Interviewer: The target is a DUF3291 domain-containing protein from Alphaproteobacteria: MAIAQMNWGRMKFAPNDARAREFMGNLATVYELAEQHPGFIWRIPDGVIASELSSKGFDNRMSATVSVWQGVEALRDYTFNTMHGAFLNRTSEWFEKVEGPQLVIWAVNADSRPSFLDAWDRLQHLKLNGPSDKGYDWPAQNHGQQ

The starting minibinder is: SQEELAAEKQEIMQDIIEVGKAIFQIKKENPDGDNEEAKEEIKLLKEIREELADELFEVLDEMQQ

Here is the predicted structure of the unmutated complex.
């Protein structure tokens, strides 16, 4: 069963700010590693997500990624086993601390191409109501039927 | 040099991708997840890829200097 995810953060600096240059330079590499991961299916193109963010009224410090993966374990493997280490240790240099969930996951068909606007609504539902079939955060890896 | 760093970046990225493919293939060949030799091999490959990812981001940091 395929899944979609959206993660977001609020950057300390605008993308064209010299202080954001290192993060923006790393982001292309991060996306390339995702796109080459065996469980990767699709990601919203940069221009499309920028347009959706603007239409929702977000300023240019809002950073979001929406992607579709073959399963939660593929997403988890990419997130924790490819991006881990130096990149994760330095995210506080580029992102503000925010309250509430920064990630939402939900079940989709493999040919689904979700919008950011739908993903954002699912994140708000997760924030207000907790995990459900509309959206959840990282599920337990183990043993249980949940 | 920047040229040497860019070449190192590409080599490390390719190594990460190849290790990921190897992990995926082992999982595909062992769908039940109960083969202890397969689990150990996946664990070792994941450790290697984590080290490669650390090296990659060190190279990226140096390229930004």
């Amino acid at each position: 069963m395929a899944i979609a995810q959206m993660n977001w953060g609020r950057m300390k600096f605008a993308p064209n700010d010299a202080r954001a240059r290192e993060f923006m330079g790393n982001l292309a590499t991060v996306y390339e590693l995702a796109e080459q991961h065996p469980g990767f299916i699709w990601r919203i193109p940069d221009g499309v997500i920028a347009s959706e963010l603007s239409s929702k009224g977000f300023d240019n410090r809002m950073s979001a990624t929406v992607s579709v993966w073959q399963g939660v374990e593929a997403l988890r493997d990419y997130t924790f086993n490819t991006m881990h280490g130096a990149f994760l240790n330095r995210t506080s240099e580029w992102f503000e601390k925010v309250e509430g969930p920064q990630l939402v996951i939900w079940a989709v068909n493999a040919d689904s191409r979700p919008s950011f606007l739908d993903a954002w609504d699912r994140l708000q539902h997760l924030k207000l109501n907790g995990p459900s079939d509309k959206g959840y955060d990282w599920p337990a890896q183990n043993h249980g039927q949940q | 040099s920047q040229e040497e760093l860019a070449a190192e970046k590409q080599e490390i990225m390719q190594d990460i991708i190849e290790v990921g493919k190897a992990i995926f293939q082992i999982k595909k060949e062992n769908p039940d997840g109960d083969n202890e030799e397969a689990k150990e091999e996946i664990k070792l490959l994941k450790e290697i890829r984590e080290e490669l990812a650390d090296e990659l981001f060190e190279v990226l940091d140096e390229m930004q200097q």

How does it sit?

Designer: Two helices lie against a mostly helical target surface. On the first, Met13 rests on target Thr29, Glu32 and Leu33. On the second, Arg49 forms a salt bridge with target Asp77, while Phe57 and Leu60 supply hydrophobic packing. Every structure and binding outcome here is computed, not measured.

Interviewer: That design is our first reference. Its Lys46 grazes target Asp77 and Asn81, and Glu50 hydrogen-bonds to target His84. Characterise the effect of Lys46 to Arg with Glu50 to Gln.

Designer: Neutral: predicted binding is essentially unaltered. Arg46 gains a salt bridge with target Asp77 while Gln50 lets go of the histidine, so the changes may cancel.

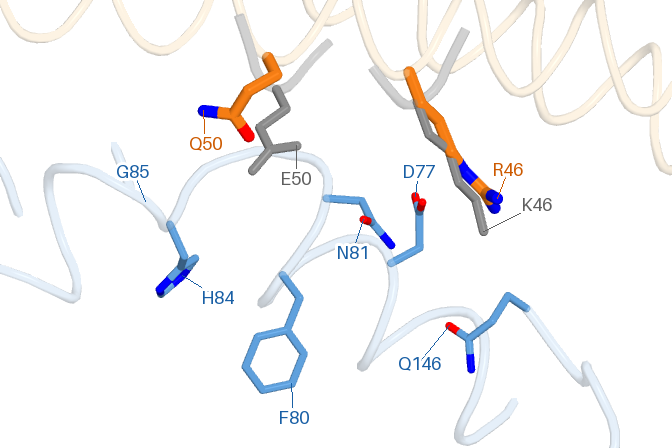
Lys46 to Arg and Glu50 to Gln near target Asp77 and His84, with old side chains gray, new ones orange and target residues blue. Each close-up shows one of several predicted models, with close polar atoms joined by dashes; only those that persist from model to model count as bonds in the text.

Interviewer: Binder Asp54 brushes target His84, and Leu60 lies against target Asn26 and Thr29. True or false: Lys46 to Glu, Glu50 to Tyr, Asp54 to Ser and Leu60 to Ser would boost affinity.

Designer: False; predicted affinity drops steeply. No reliable pose emerges. Losing leucine's packing is one plausible cause among several.

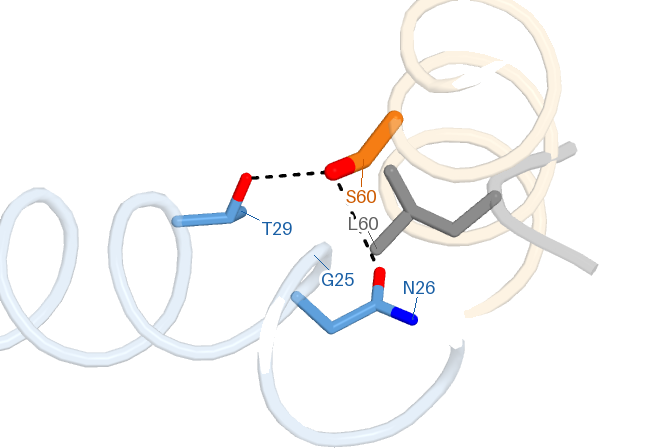
Leu60 to Ser beside target Gly25, Asn26 and Thr29.

Interviewer: On the first helix, Ile17 leans on target Gln36. Is Ile17 to Thr with Asp54 to Ser a gain or a loss?

Designer: Seemingly neither; a predicted wash. Thr17 keeps that packing and adds a hydrogen bond, Ser54 has no lasting contact, and binder Lys9 settles against target Thr29. Neither original side chain appears essential.

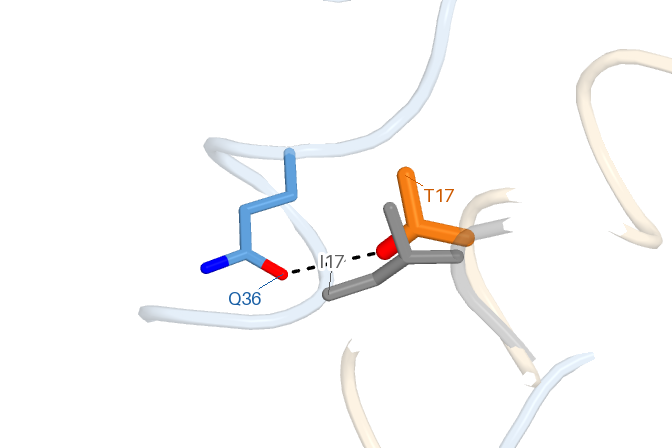
Ile17 to Thr beside target Gln36.

Interviewer: Binder Asp61 pairs with target Arg90 but sits near the similarly charged target Glu22. What is the effect of Asp61 to Asn with Glu50 to Lys?

Designer: Neutral: modelled binding hardly moves, so the reference stays. The links to target Arg90 and His84 go, while binder Ile16 meets target Leu33 and binder Gln64 hydrogen-bonds to target Asn26. Those additions and reduced repulsion may offset the losses.

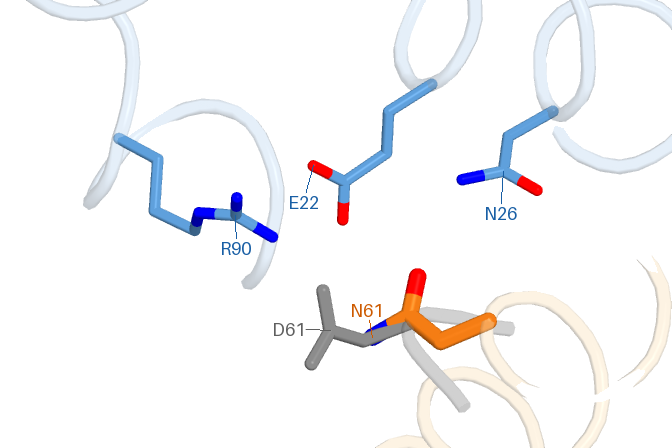
Asp61 to Asn among target Glu22, Asn26 and Arg90.

Interviewer: Binder Phe57 nestles against target Val30, Ala86 and Phe87, and binder Gln64 against target Glu22. True or false: Ile17 to Leu, Phe57 to Leu, Leu60 to Gln and Gln64 to Asn would raise affinity.

Designer: False; expected affinity falls sharply. The mutant cannot be placed reliably. Shrinking residue 57 while making residue 60 polar may undermine the second helix's hydrophobic face.

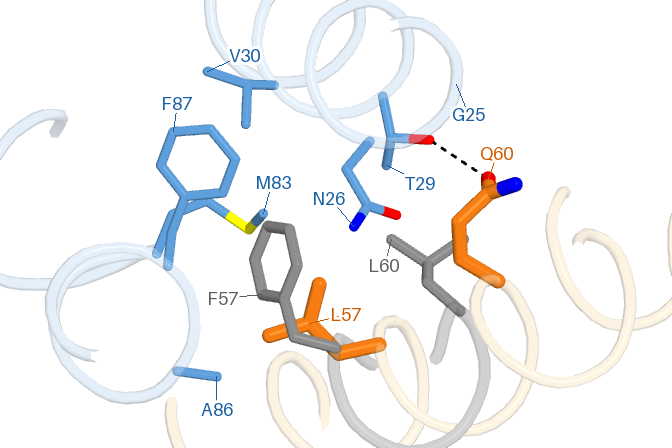
Phe57 to Leu and Leu60 to Gln near target Asn26, Thr29, Val30, Ala86 and Phe87.

Interviewer: Binder Lys9 only skims target Thr29, where binder Leu60 also rests. Is Lys9 to Ile with Leu60 to Phe a gain or a loss?

Designer: A large predicted loss, with no trustworthy pose. Perhaps the ring is too bulky for leucine's place, although the other mutation could contribute.

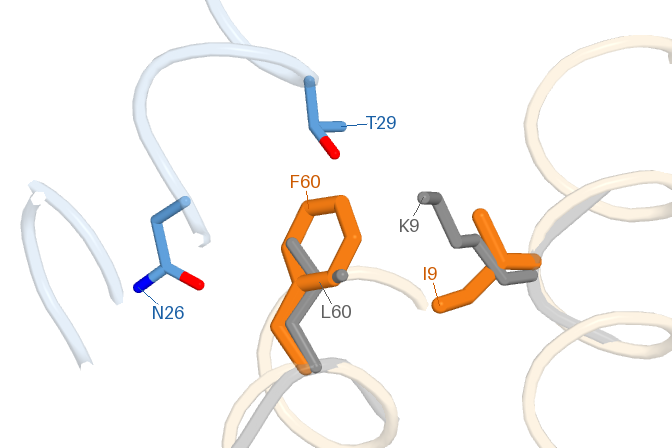
Leu60 to Phe and Lys9 to Ile, overlaid on the earlier pose near target Asn26 and Thr29.

Interviewer: Gly20, on the first helix, scarcely reaches target Pro38, and Ala53, on the second, scarcely reaches target Thr82. Characterise Gly20 to Thr with Ala53 to Val.

Designer: Strongly favourable: predicted binding improves greatly, and this becomes the reference. Thr20 fits against target His37 and Pro38, and Val53 against target Thr82. Binder Phe24, already on target Pro38, now also meets target His37, Ala74 and Asp77. The small branched side chains probably fill gaps, though their contributions cannot be separated.

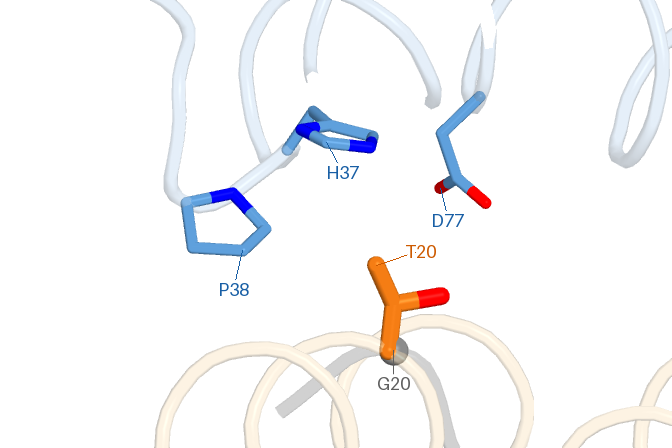
Gly20 to Thr near target His37, Pro38 and Asp77.

Interviewer: In this reference, Lys9 hydrogen-bonds to target Thr29 and Gln64 to target Asn26, while Arg49 keeps its salt bridge. True or false: Lys9 to Leu, Thr20 to Asp, Arg49 to Glu and Gln64 to Ala would boost affinity.

Designer: False; computed affinity goes down. The binder sits differently, with Asp20 against target Leu33 and Thr82 and bonded to the backbone of target Met83. The old hydrogen bonds and salt bridge vanish. Acidic side chains may be unwelcome near target Asp77.

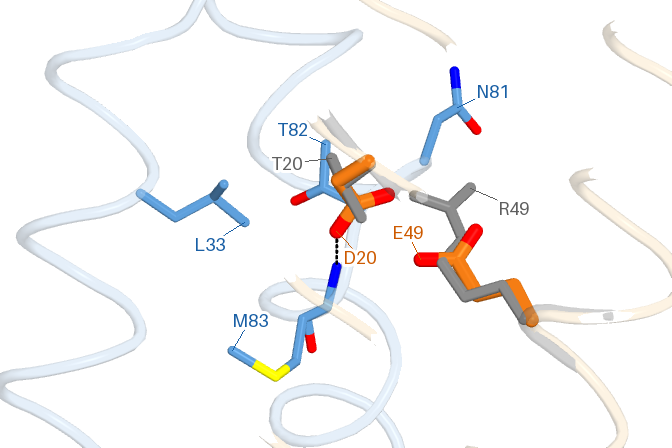
Thr20 to Asp and Arg49 to Glu near target Leu33, Asn81, Thr82 and Met83, with the old binder overlaid on the new pose.

Interviewer: Binder Lys27 forms a salt bridge with target Glu73, and binder Leu60 still touches target Thr29. Is the mutant combining Lys9 to Tyr, Thr20 to Phe, Lys27 to Trp and Leu60 to Thr a gain or a loss?

Designer: A heavy loss, as modelled. Without a dependable pose, I can only suspect crowding by the aromatics, the missing charge pair or the lost leucine.

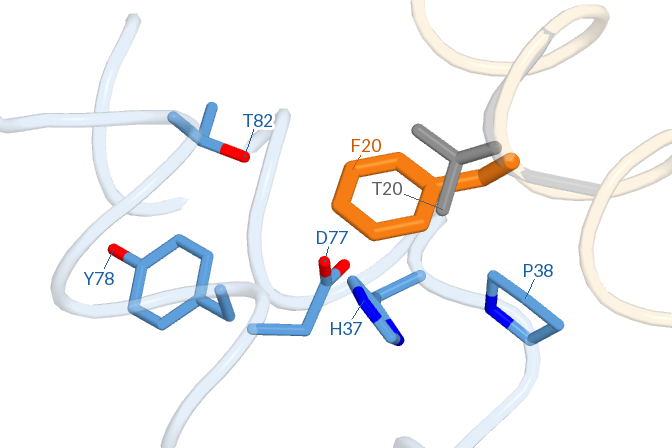
Thr20 to Phe, overlaid on the earlier pose near target His37, Pro38, Asp77, Tyr78 and Thr82.

Interviewer: Binder Thr20 and Phe24 both cover the target loop at His37 and Pro38. What is the effect of Thr20 to Phe with Phe24 to Arg?

Designer: Unfavourable: predicted binding suffers badly, and the placement is uncertain. A ring at position 20 apparently cannot stand in for the one removed a helical turn away.

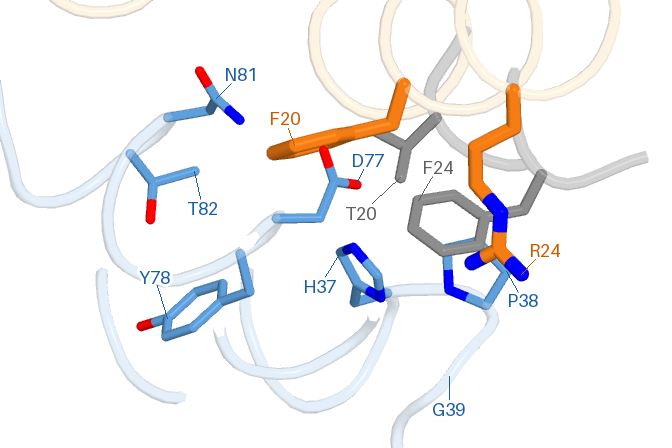
Thr20 to Phe and Phe24 to Arg near target His37, Pro38 and Asp77.

Interviewer: Binder Ile17 still contacts target Gln36, and binder Arg49 pairs with target Asp77. True or false: Ile17 to Phe with Arg49 to Asn would strengthen binding.

Designer: False; it is predicted to weaken greatly, with no credible pose. Short, neutral asparagine cannot make the salt bridge, and phenylalanine may be too large.

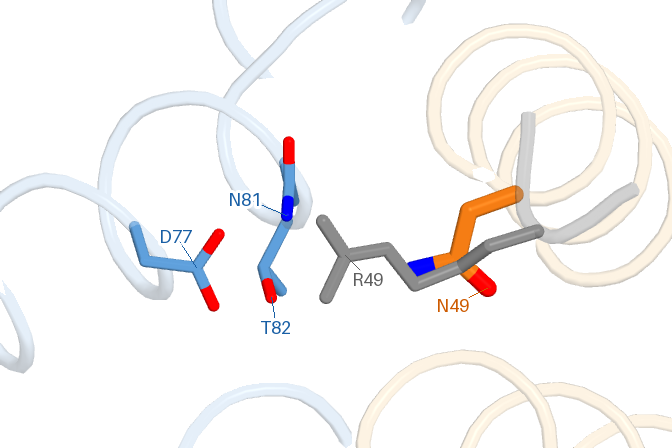
Arg49 to Asn beside target Asp77, Asn81 and Thr82.

Interviewer: Binder Met13 spans target Thr29, Glu32 and Leu33. Are Met13 to Trp, Thr20 to Val, Phe24 to Thr and Gln64 to Lys together a gain or a loss?

Designer: A severe computed loss. No convincing complex forms in the prediction. Tryptophan might crowd the target helix, while losing Phe24 would remove broad packing.

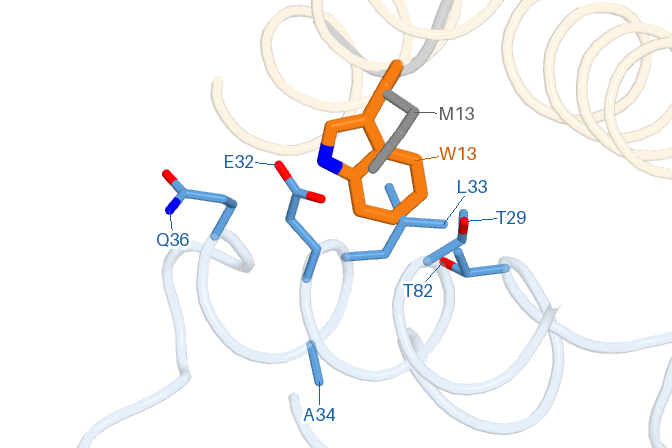
Met13 to Trp, overlaid on the earlier pose near target Thr29, Glu32 and Leu33.

Interviewer: Binder Leu56 lightly touches target Thr29 and Leu33, sharing the methionine's patch. Characterise Met13 to Ala with Leu56 to Glu.

Designer: Very unfavourable: modelled binding is far weaker. The pose shifts and neither new residue keeps a contact. Binder Lys27 also loses its packing against target Glu73, and binder Gln64 its bond to target Asn26. Stripping nonpolar surface and adding charge probably unsettles this patch.

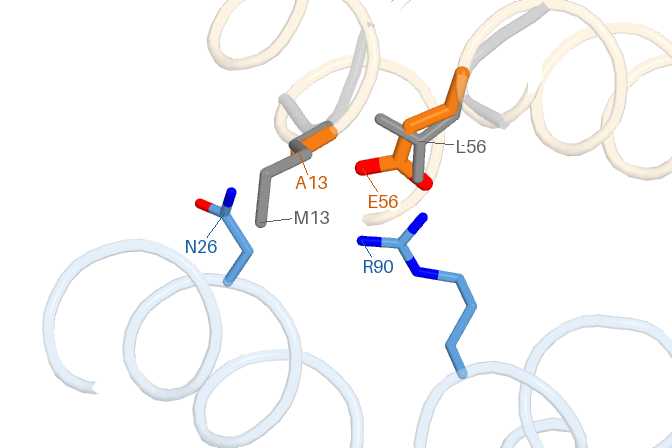
Met13 to Ala and Leu56 to Glu with target Asn26 and Arg90, the old binder overlaid on the new pose.

Interviewer: Take that same leucine and the arginine paired with target Asp77. True or false: Arg49 to Lys with Leu56 to Trp would boost affinity.

Designer: False; predicted affinity plunges, leaving no reliable pose. Lysine retains the charge but may lack arginine's reach and bonding geometry, or tryptophan may simply not fit.

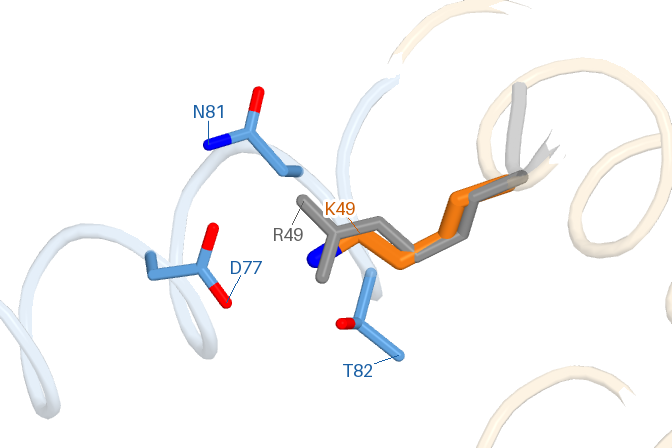
Arg49 to Lys, overlaid on the earlier pose near target Asp77, Asn81 and Thr82.

Interviewer: Unlike Met13 on its target helix, the binder's loop residue Asp32 has no stable partner on the target. Is Met13 to Val with Asp32 to Gly a gain or a loss?

Designer: A predicted gain, and the new reference. Val13 touches only target Glu32, but binder Gln10 now hydrogen-bonds to that glutamate and binder Ile16 meets target Leu33. Valine may let its neighbours approach while keeping packing that alanine lacks. Glycine could help the loop turn, which contacts would not reveal.

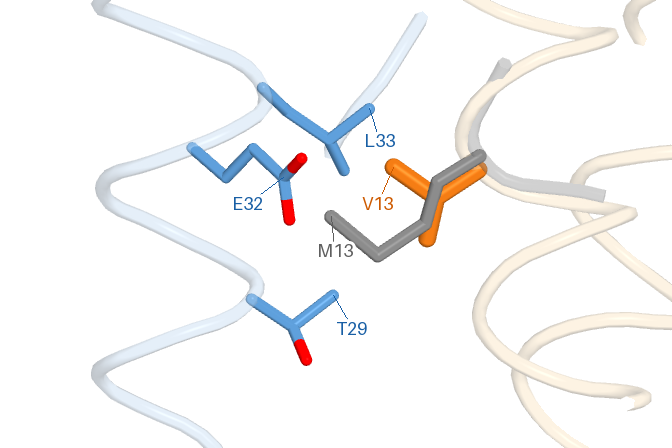
Met13 to Val beside target Thr29, Glu32 and Leu33.

Interviewer: Binder Asp61 now lies near target Glu22 without its earlier salt bridge, and binder Gln64 touches that same glutamate. Binder Ile12 and Glu18 make no persistent target contact. Characterise Ile12 to Leu, Glu18 to Gln, Asp61 to His and Gln64 to Asn.

Designer: Favourable: predicted binding improves, and the mutations are kept. His61 hydrogen-bonds to target Glu22, while Asn64 rests against it and bonds to target Asn26. Trading repulsion for a hydrogen bond is a plausible reason, since the earlier, neutral Asn61 mutant only grazed that glutamate. No single mutation is isolated, however.

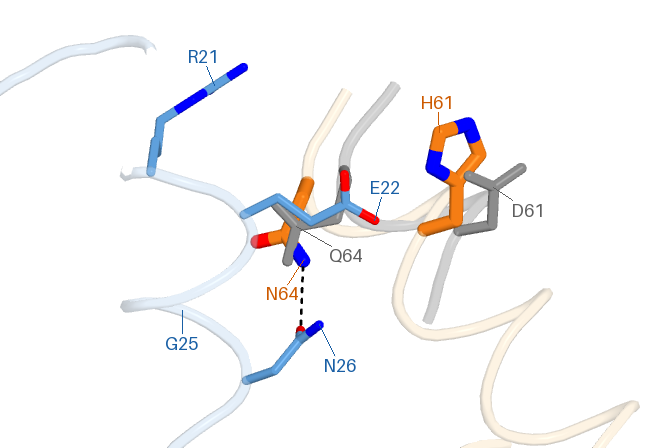
Gln64 to Asn and Asp61 to His near target Glu22 and Asn26.

Interviewer: Which design is best overall?

Designer: That latest mutant, predicted to bind far better than the start: SQEELAAEKQELVQDIIQVTKAIFQIKKENPGGDNEEAKEEIKLLKEIREELVDELFEVLHEMNQ

It carries Ile12 to Leu, Met13 to Val, Glu18 to Gln, Gly20 to Thr, Asp32 to Gly, Ala53 to Val, Asp61 to His and Gln64 to Asn.

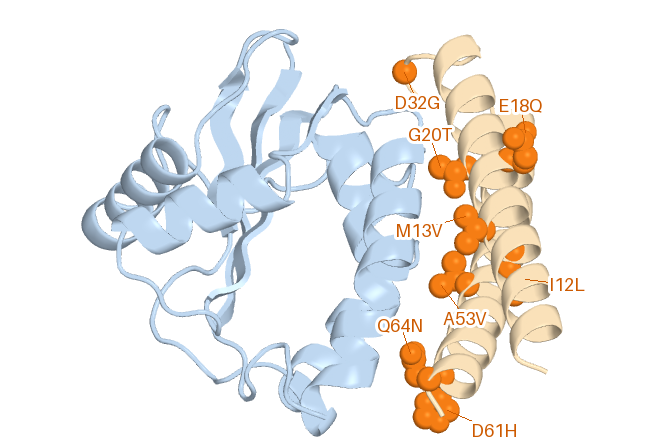
The final complex, with the target pale blue, the binder pale orange and side chains that differ from the start as orange spheres.

Interviewer: What does this target want from a binder?

Designer: The predictions favour compact branched side chains at binder positions 13, 20 and 53, facing target Glu32, the His37–Pro38 loop and Thr82 respectively. Larger hydrophobic residues complete the packing: Phe24 over that loop, Phe57 against target Met83, Ala86 and Phe87, and Leu60 against target Asn26, Thr29 and Met83.

They also favour partners for the target's acids: Arg49 for target Asp77, Lys27 for target Glu73, and hydrogen-bond donors Gln10 and His61 for target Glu32 and Glu22.

They disfavour mutants that put acids at binder positions 20, 49 or 56, add large aromatics at 13, 17, 20, 56 or 60, or replace Phe24, Arg49, Phe57 or Leu60. Those mutations all come in combinations, so each warning is an inference.